A protein face built from strands and a flanking helix poses a mixed chemical problem. Its greasy side chains favor burial, while its charges and backbone groups need new partners if a binder displaces their water. Here that face belongs to an acylphosphatase from Oscillospiraceae, and the binder is an antibody Fv. All structures and effects come from a structure prediction model, so real binding may differ.

Target: MPAASFLKDVYKIMRYRVKVTGMVQGVGFRYYVSQSAANLGLTGWVKNQWDASVSLEVQGSACKLEQFLKEVQYGNAFAQVDALDCKKIAEQPGESRFEIIR

Starting antibody: VH: EVQLQQSGAELVRPGALVKLSCKASGFTFTKSDMHWVKQRPEQGLEWIGRISSNKVLRIYDPKFQGKASITADTSSNTAYLQLSSLTSEDTAVYYCARDQKTDSVYTMLYWGQGTSVTVSS VL: DIQMTQSPASLSVSVGETVTITCRASENIGLLLAWYQQKQGKSPQLLVYAASKLADGVPSRFSGSGSGTQYSLKINSLQSEDFGNYYCQHFLPWDPITFGGGTKLEIK

Here is the predicted structure of the unmutated complex.
Amino acid sequence: MPAASFLKDVYKIMRYRVKVTGMVQGVGFRYYVSQSAANLGLTGWVKNQWDASVSLEVQGSACKLEQFLKEVQYGNAFAQVDALDCKKIAEQPGESRFEIIR
Amino acid sequence: EVQLQQSGAELVRPGALVKLSCKASGFTFTKSDMHWVKQRPEQGLEWIGRISSNKVLRIYDPKFQGKASITADTSSNTAYLQLSSLTSEDTAVYYCARDQKTDSVYTMLYWGQGTSVTVSS
Amino acid sequence: DIQMTQSPASLSVSVGETVTITCRASENIGLLLAWYQQKQGKSPQLLVYAASKLADGVPSRFSGSGSGTQYSLKINSLQSEDFGNYYCQHFLPWDPITFGGGTKLEIK
Repeated sequence: MPAASFLKDVYKIMRYRVKVTGMVQGVGFRYYVSQSAANLGLTGWVKNQWDASVSLEVQGSACKLEQFLKEVQYGNAFAQVDALDCKKIAEQPGESRFEIIR
Repeated sequence: EVQLQQSGAELVRPGALVKLSCKASGFTFTKSDMHWVKQRPEQGLEWIGRISSNKVLRIYDPKFQGKASITADTSSNTAYLQLSSLTSEDTAVYYCARDQKTDSVYTMLYWGQGTSVTVSS
Repeated sequence: DIQMTQSPASLSVSVGETVTITCRASENIGLLLAWYQQKQGKSPQLLVYAASKLADGVPSRFSGSGSGTQYSLKINSLQSEDFGNYYCQHFLPWDPITFGGGTKLEIK
């Protein structure tokens, strides 16, 4: 963490669009992601894509997002995560859940 | 001494693709990211994105998604910037820079010499 | 995105003068601000980090200050080697990094 004078970033609400590539479909990965997000109090969604990637949007505090991205990179026992491509996107007000989208 | 050596100048046609490289040598800090920065002629600095030291996490400025792809080869200590569908707006000098954590903050302390890309019709 | 508004865009000054360059962030960046110098044809070089701390080897005539959204770089007793371009930059870990528009410092 940066010095204590930077505490505002810990509480700033942010939203990221993330594309996950690797061996990430058919291995329980979306469930793993959704549980990680829920445990961290993050909202958003996760979806398999036709190109074998997994897409997600995730929203919450910067420090919780940092932890979430570490957990996604690690993956579950069956997934192999090769890359996470992230970009910041606009917040979605009123979002209260993290959902798996089919 | 930490050094970042970038690949040579590129003269390319519109619509083409180019892949630039940036090789790090010397002592490097663990958990530092490699950044790519664009500078058009007579203009300022524009951050493109960064890649984590384990090459998995890649964060882009939204303006460059679809244009830029950042990768790395950890065995050769080399980062790459790929630019696709080139236009005249892509004519610029591209820098790699490695961050460093000093006094609990990150800065871009180490910079490559820059690679000039000229897109001409 | 956090926007960095840097002023002035250019200055024409004489050796020995004192100059101040300012940088305004669109939101509080909590001292996570750096200043870079770029001479013609060269890559940027770090001058100041954490708003006020000098990078190694930077002469003491350079100083940074500020907090919140307002930051300044001051160069006392300007030397001939100080002419060039100056950029502020924020580095909030989870935001896209942005630079100020730059300040061109020229010999009068």

Numbering runs sequentially along each chain. H: and L: mark the antibody's heavy and light chains, and residues without a prefix belong to the target.

At the start, H:Val56, H:Arg58 and H:Tyr60, in and just after CDR-H2, make backbone hydrogen bonds to the target strand at Leu84 and Cys86. In CDR-L3, L:Trp94 lies against strand residues Met14 and Tyr16 and helix residues Glu66 and Leu69, while L:Asp95 forms salt bridges with Lys12 and Lys88. Each variant is made from, and compared with, the best design so far, called the incumbent.

Problem: What happens when L:N28Y in CDR-L1 is combined with L:W94N?

Solution: The pair is predicted to impair binding severely. L:Tyr28 only grazes Asp9, as the asparagine grazed Lys8. L:Asn94 keeps the backbone hydrogen bond to Tyr16 and adds one to the backbone of Ala62, but stops packing against Tyr16, Glu66 and Leu69. Framework residue H:Gln65 also loses its hydrogen bond to Lys87. Lost packing is a plausible cause, though either mutation could contribute.

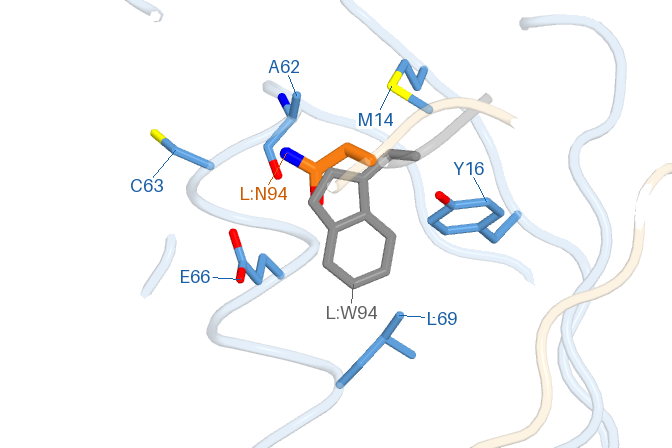
L:W94N near Met14, Tyr16, Glu66 and Leu69, with the old side chain gray, the new one orange and target residues blue. In every panel, a dashed line is a polar contact in that particular model; the text counts only contacts that most of the models share.

Problem: How does L:N28D fare alone?

Solution: It is predicted to impair binding. Aspartate could pair with Lys8, but it merely brushes that residue, as asparagine did. Elsewhere, H:Val105 gains packing on Pro2 and L:Gly30 a backbone hydrogen bond to Ser5, so the contacts do not explain the decline.

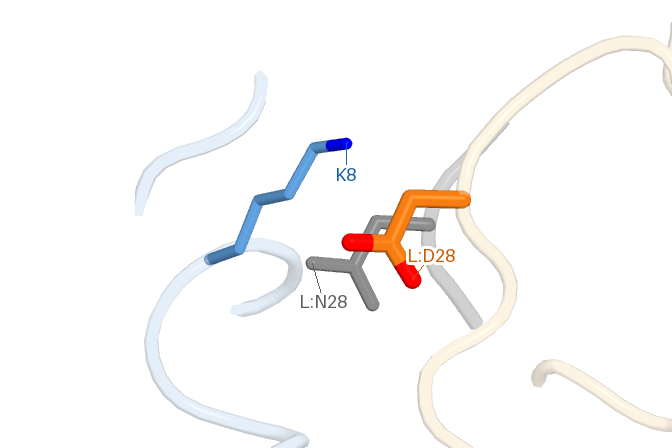
L:N28D beside Lys8.

Problem: What do H:L57D and L:I29L do together?

Solution: Predicted binding is impaired, and the antibody adopts a different pose. H:Leu57 packed against Leu84, whereas the aspartate only skims Gln73. Position L:29 stays peripheral, moving from near Phe6 to near Lys12. A charge probably suits the greasy Leu84 poorly, but the pair prevents a firm assignment.

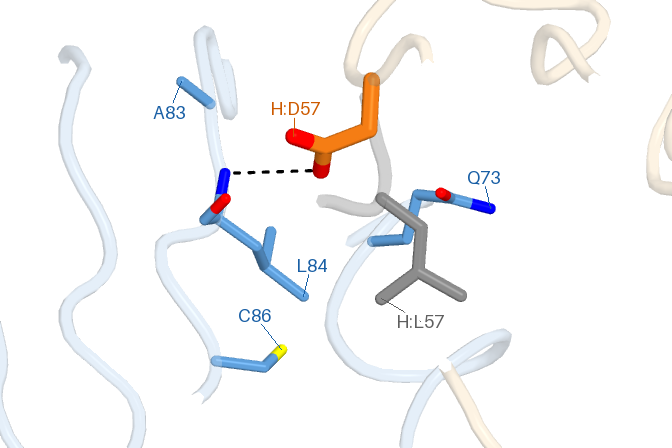
H:L57D with Gln73, Ala83, Leu84 and Cys86.

Problem: What is the effect of H:R58H with L:L32Y?

Solution: These mutations are predicted to impair binding greatly, and the model finds no reliable placement for the antibody. H:Arg58 had backbone bonds to Leu84 and Cys86 and a salt bridge to Asp85, while L:Leu32 rested on Phe6. Shorter, mostly neutral histidine is unlikely to reproduce that salt bridge, but the bulkier tyrosine could also be responsible.

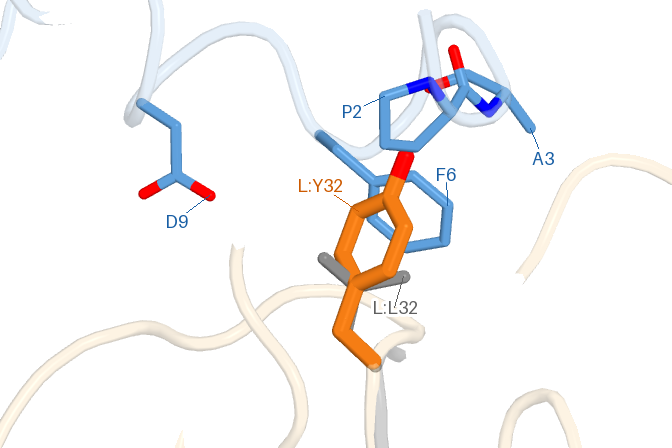
L:L32Y near Pro2, Phe6 and Asp9, with the variant laid onto the earlier pose.

Problem: How does L:W94F, one aromatic for another, compare?

Solution: A large impairment of binding is predicted. Phenylalanine touches the same Met14, Tyr16, Glu66 and Leu69 and keeps the backbone bond to Tyr16, although the H:Gln65 bond to Lys87 disappears. The local contacts do not account for so large a drop.

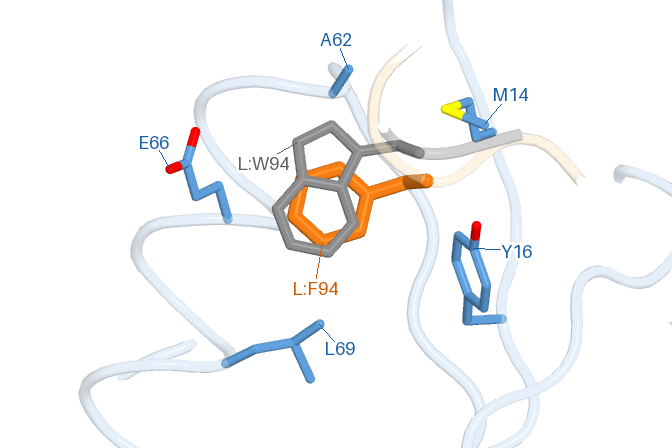
L:W94F among Met14, Tyr16, Glu66 and Leu69.

Problem: What follows from H:I59L plus L:L32F?

Solution: This variant is predicted to impair binding sharply. The pose shifts, H:Leu59 packs on Cys86 where isoleucine hardly reached it, and L:Phe32 retains the contact with Phe6. The new shapes may fit only by displacing the antibody, and their effects cannot be separated.

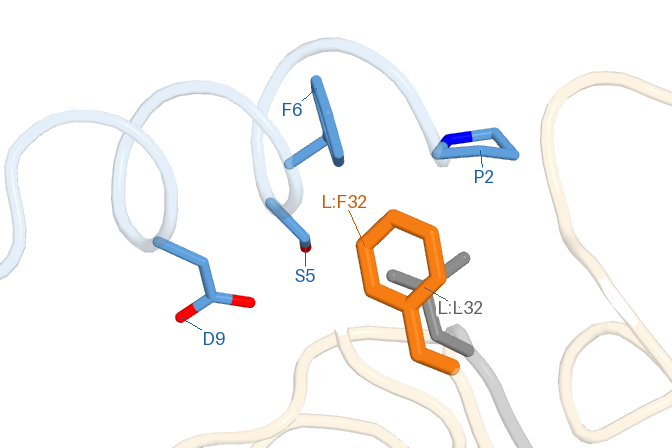
L:L32F with Pro2, Ser5, Phe6 and Asp9.

Problem: What does L:G30F do in CDR-L1?

Solution: Predicted binding is essentially unchanged. Glycine lay loosely beside Ser5 and Phe6, while phenylalanine packs against Leu7 and Val10. Extra hydrophobic contact near the target's N-terminus seems to bring no net gain here, so the starting design remains the incumbent.

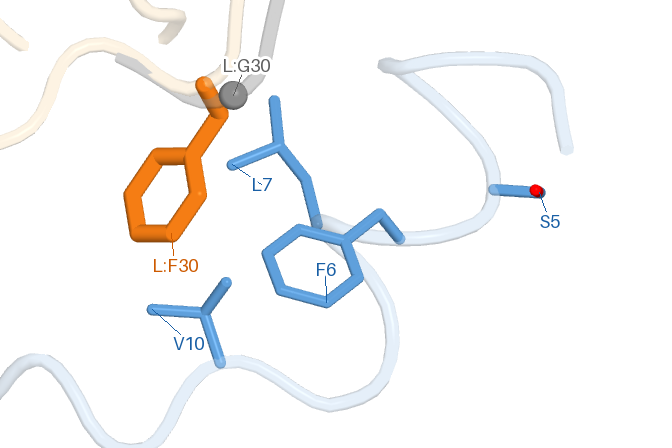
L:G30F near Ser5, Phe6, Leu7 and Val10.

Problem: What about L:W94H?

Solution: Histidine is predicted to impair binding heavily. It keeps the backbone bond to Tyr16 and packs on Tyr16 and Glu66, but gives up Met14 and Leu69. The H:Gln65 bond to Lys87 goes again. A smaller, more polar ring probably covers this patch poorly, though the phenylalanine variant shows that touching the same residues is not enough.

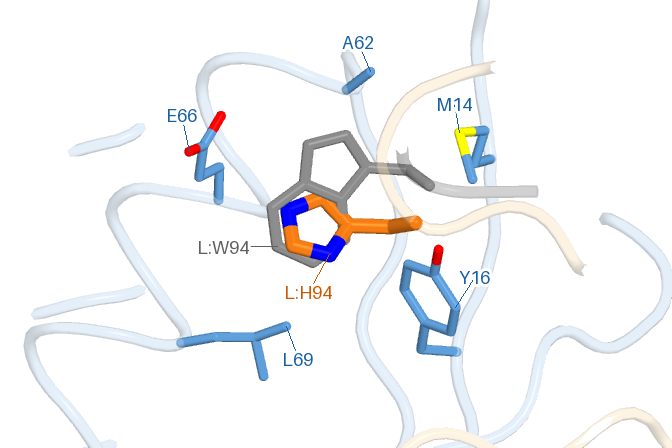
L:W94H with Met14, Tyr16, Glu66 and Leu69.

Problem: How does H:V105F in CDR-H3 combine with L:G30N?

Solution: The model predicts about the same binding. H:Phe105 reaches Pro2, where valine had no lasting contact, and L:Asn30 only brushes Ser5 and Asp9. Again, added contact near the N-terminus brings no evident benefit.

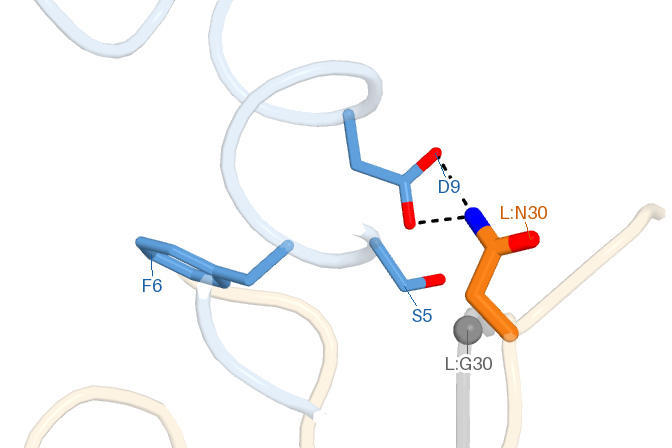
L:G30N beside Ser5, Phe6 and Asp9.

Problem: What comes of H:L57N with L:G30S?

Solution: Together they are predicted to impair binding severely. In a different pose, L:Ser30 hydrogen-bonds to the backbones of Val10 and Lys12 and packs on Tyr11 and Lys12. H:Asn57 trades leucine's packing on Leu84 for glancing contact with it and Gln73. Position L:30 has tolerated other residues, so suspicion falls on the polar residue at H:57, without proof.

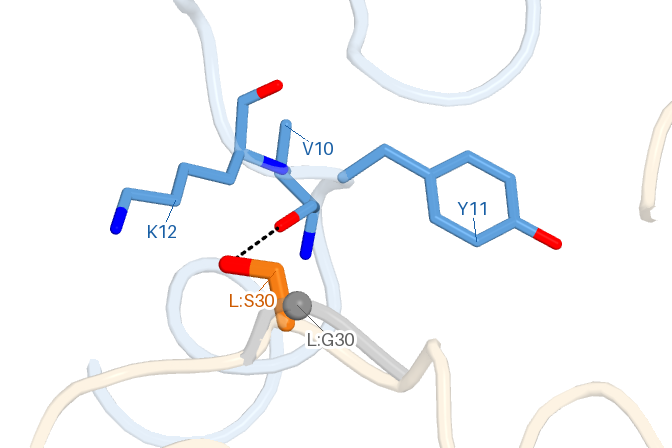
L:G30S with Val10, Tyr11 and Lys12, the old binder laid onto the new pose.

Problem: What does the extra carbon of H:V56I do?

Solution: It is predicted to improve binding, and this variant becomes the incumbent. Isoleucine keeps valine's packing on Gln73 and Ala83 and the backbone bond to Leu84, and also reaches Asp82. Both residues are beta-branched and favor extended backbones, so the mutation likely adds coverage while preserving the strand pairing.

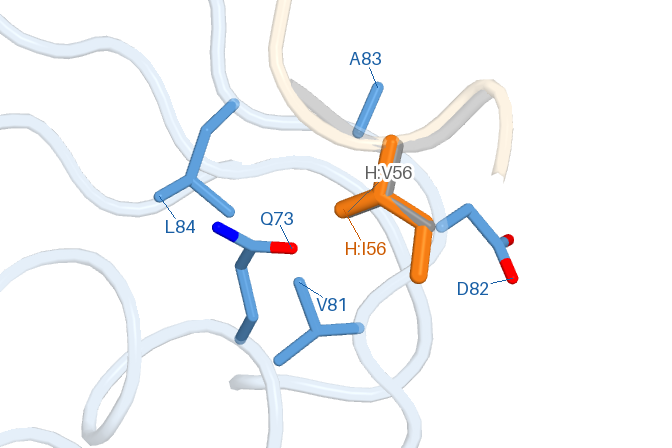
H:V56I with Gln73, Asp82, Ala83 and Leu84.

Problem: How do L:L92Y and L:W94M fare together?

Solution: The pair is predicted to improve binding and is carried forward. In the incumbent, L:Leu92 has no persistent contact, and L:Trp94 packs on Met14, Ala62 and Glu66. With a shift in pose, L:Tyr92 lies against Val10, Lys12 and Met14, while L:Met94 adds packing on Tyr16 and Leu69 and keeps the backbone bond. H:Ile59, H:Val105 and L:Asp95 gain packing on Cys86, Phe6 and Met14, respectively. Flexible methionine may mold to this surface better than the smaller rings did, but the credit belongs to the pair.

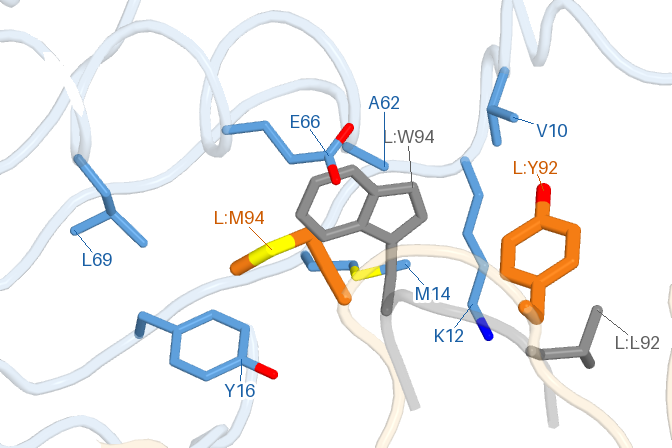
L:W94M and L:L92Y with Val10, Lys12, Met14, Tyr16, Glu66 and Leu69.

Problem: What happens with H:I56V and L:P96E?

Solution: Binding is predicted to be impaired. Valine gives up Asp82, and L:Glu96 packs on Lys88 as proline did, without forming a salt bridge. H:Arg58 gains packing on Asp85, but H:Asn54 loses a hydrogen bond to Gln73 and L:Tyr92 leaves Val10 and Lys12. This fits the earlier preference for isoleucine, though removing proline may also loosen CDR-L3.

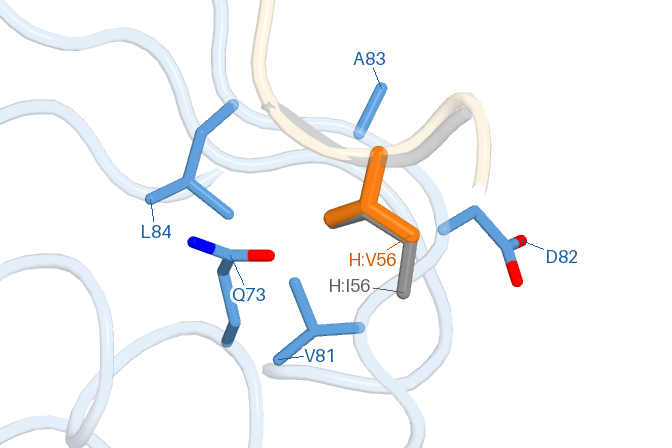
H:I56V beside Gln73, Asp82, Ala83 and Leu84.

Problem: What is the result of H:L57I with L:F91Y?

Solution: The model predicts that they improve binding, making a new incumbent. H:Leu57 packed on Leu69 and Leu84, whereas isoleucine lies along the helix at Leu69 and Gln73. Neither residue at L:91 steadily touches the target. H:Tyr106 gains a hydrogen bond to Glu66, while L:Met94 releases Leu69 and both H:Val105 and L:Leu32 release Phe6. Beta-branching may suit H:57, but an indirect effect of L:Tyr91 is also possible.

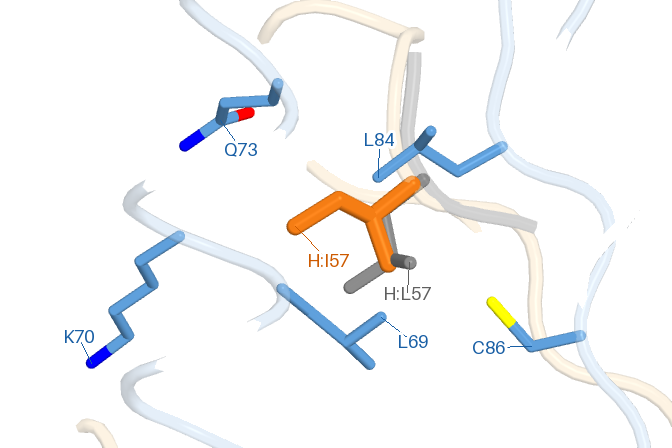
H:L57I with Leu69, Gln73 and Leu84.

Problem: How does a positive charge from L:Y92K compare?

Solution: Predicted binding holds about level, and tyrosine stays. Lysine exchanges packing on Lys12 and Met14 for a salt bridge with Asp9, while sitting near the like charge of Lys12. These gains and costs may cancel.

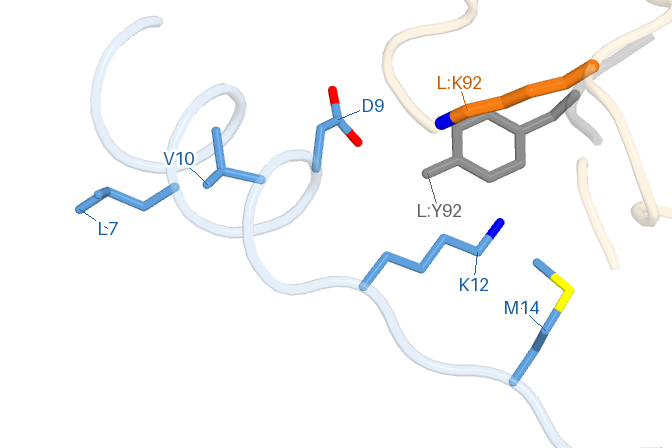
L:Y92K with Asp9, Lys12 and Met14.

Problem: What does H:I57H do?

Solution: It is predicted to impair binding greatly. Histidine still packs on Leu69 and Gln73, adds Leu84 and hydrogen-bonds to Gln73. H:Arg58 and L:Glu27 gain packing on Asp85 and Lys12, but the H:Tyr106 bond to Glu66 is lost. Burying a polar ring between leucines may cost more than the new contacts return, consistent with the aspartate and asparagine variants.

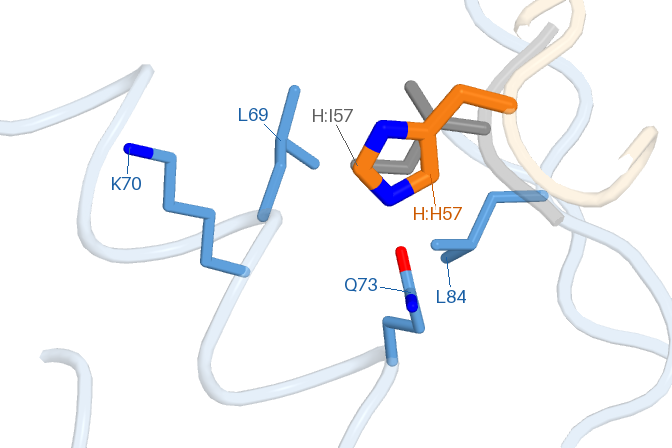
H:I57H among Leu69, Gln73 and Leu84.

Problem: How does H:I57L fare alongside L:Y92I?

Solution: This combination is predicted to impair binding. H:Leu57 keeps Leu69 and swaps Gln73 for Leu84, while L:Ile92 loses tyrosine's hold on Lys12 and Met14. L:Leu31 picks up Phe6. The shorter side chain at L:92 may lack reach, but either mutation could cause the decline.

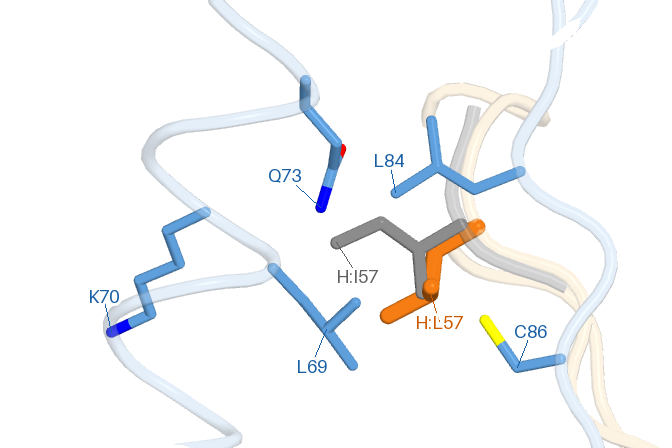
H:I57L near Leu69, Gln73 and Leu84.

The best design overall carries H:V56I, H:L57I, L:F91Y, L:L92Y and L:W94M. It is predicted to bind far better than the start, with a confidently modelled interface.

Final antibody: VH: EVQLQQSGAELVRPGALVKLSCKASGFTFTKSDMHWVKQRPEQGLEWIGRISSNKIIRIYDPKFQGKASITADTSSNTAYLQLSSLTSEDTAVYYCARDQKTDSVYTMLYWGQGTSVTVSS VL: DIQMTQSPASLSVSVGETVTITCRASENIGLLLAWYQQKQGKSPQLLVYAASKLADGVPSRFSGSGSGTQYSLKINSLQSEDFGNYYCQHYYPMDPITFGGGTKLEIK

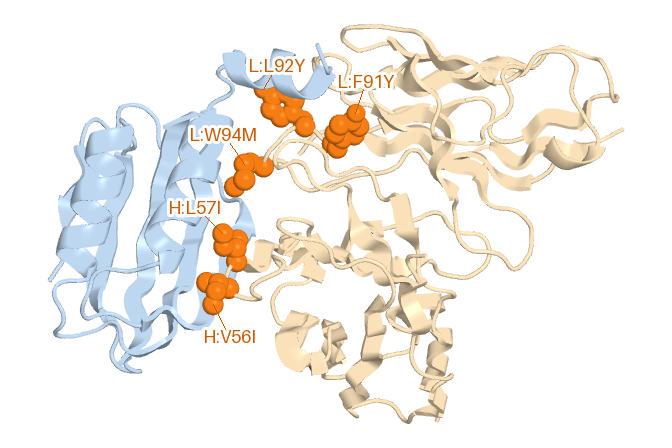
The final complex, with the target pale blue, the binder pale orange and side chains that differ from the start as orange spheres.

The predictions favor a binder that pairs its backbone with Leu84 and Cys86 and sets aliphatic side chains beside that strand. Isoleucine is preferred at H:56, over Gln73, Asp82 and Ala83. It also serves at H:57, against Leu69 and Gln73, in the company of L:Tyr91. On the light chain, the favored combination is methionine at L:94, over Met14, Tyr16, Ala62 and Glu66, with a far-reaching residue at L:92, either tyrosine or lysine.

Around this packing, the best model matches H:Arg58 with Asp85, L:Asp95 with Lys12 and Lys88, and L:Glu27 with Lys12. H:Asn54, H:Gln65 and H:Tyr106 hydrogen-bond to Gln73, Lys87 and Glu66, respectively. None of these side chains is tested alone.

The predictions disfavor polar residues at H:57, phenylalanine or histidine at L:94, and aspartate at L:28. Asparagine at L:94, aromatics at L:32 and histidine at H:58 also appear risky, although each comes only with another mutation. Extra contact with the target's N-terminal stretch earns little on its own.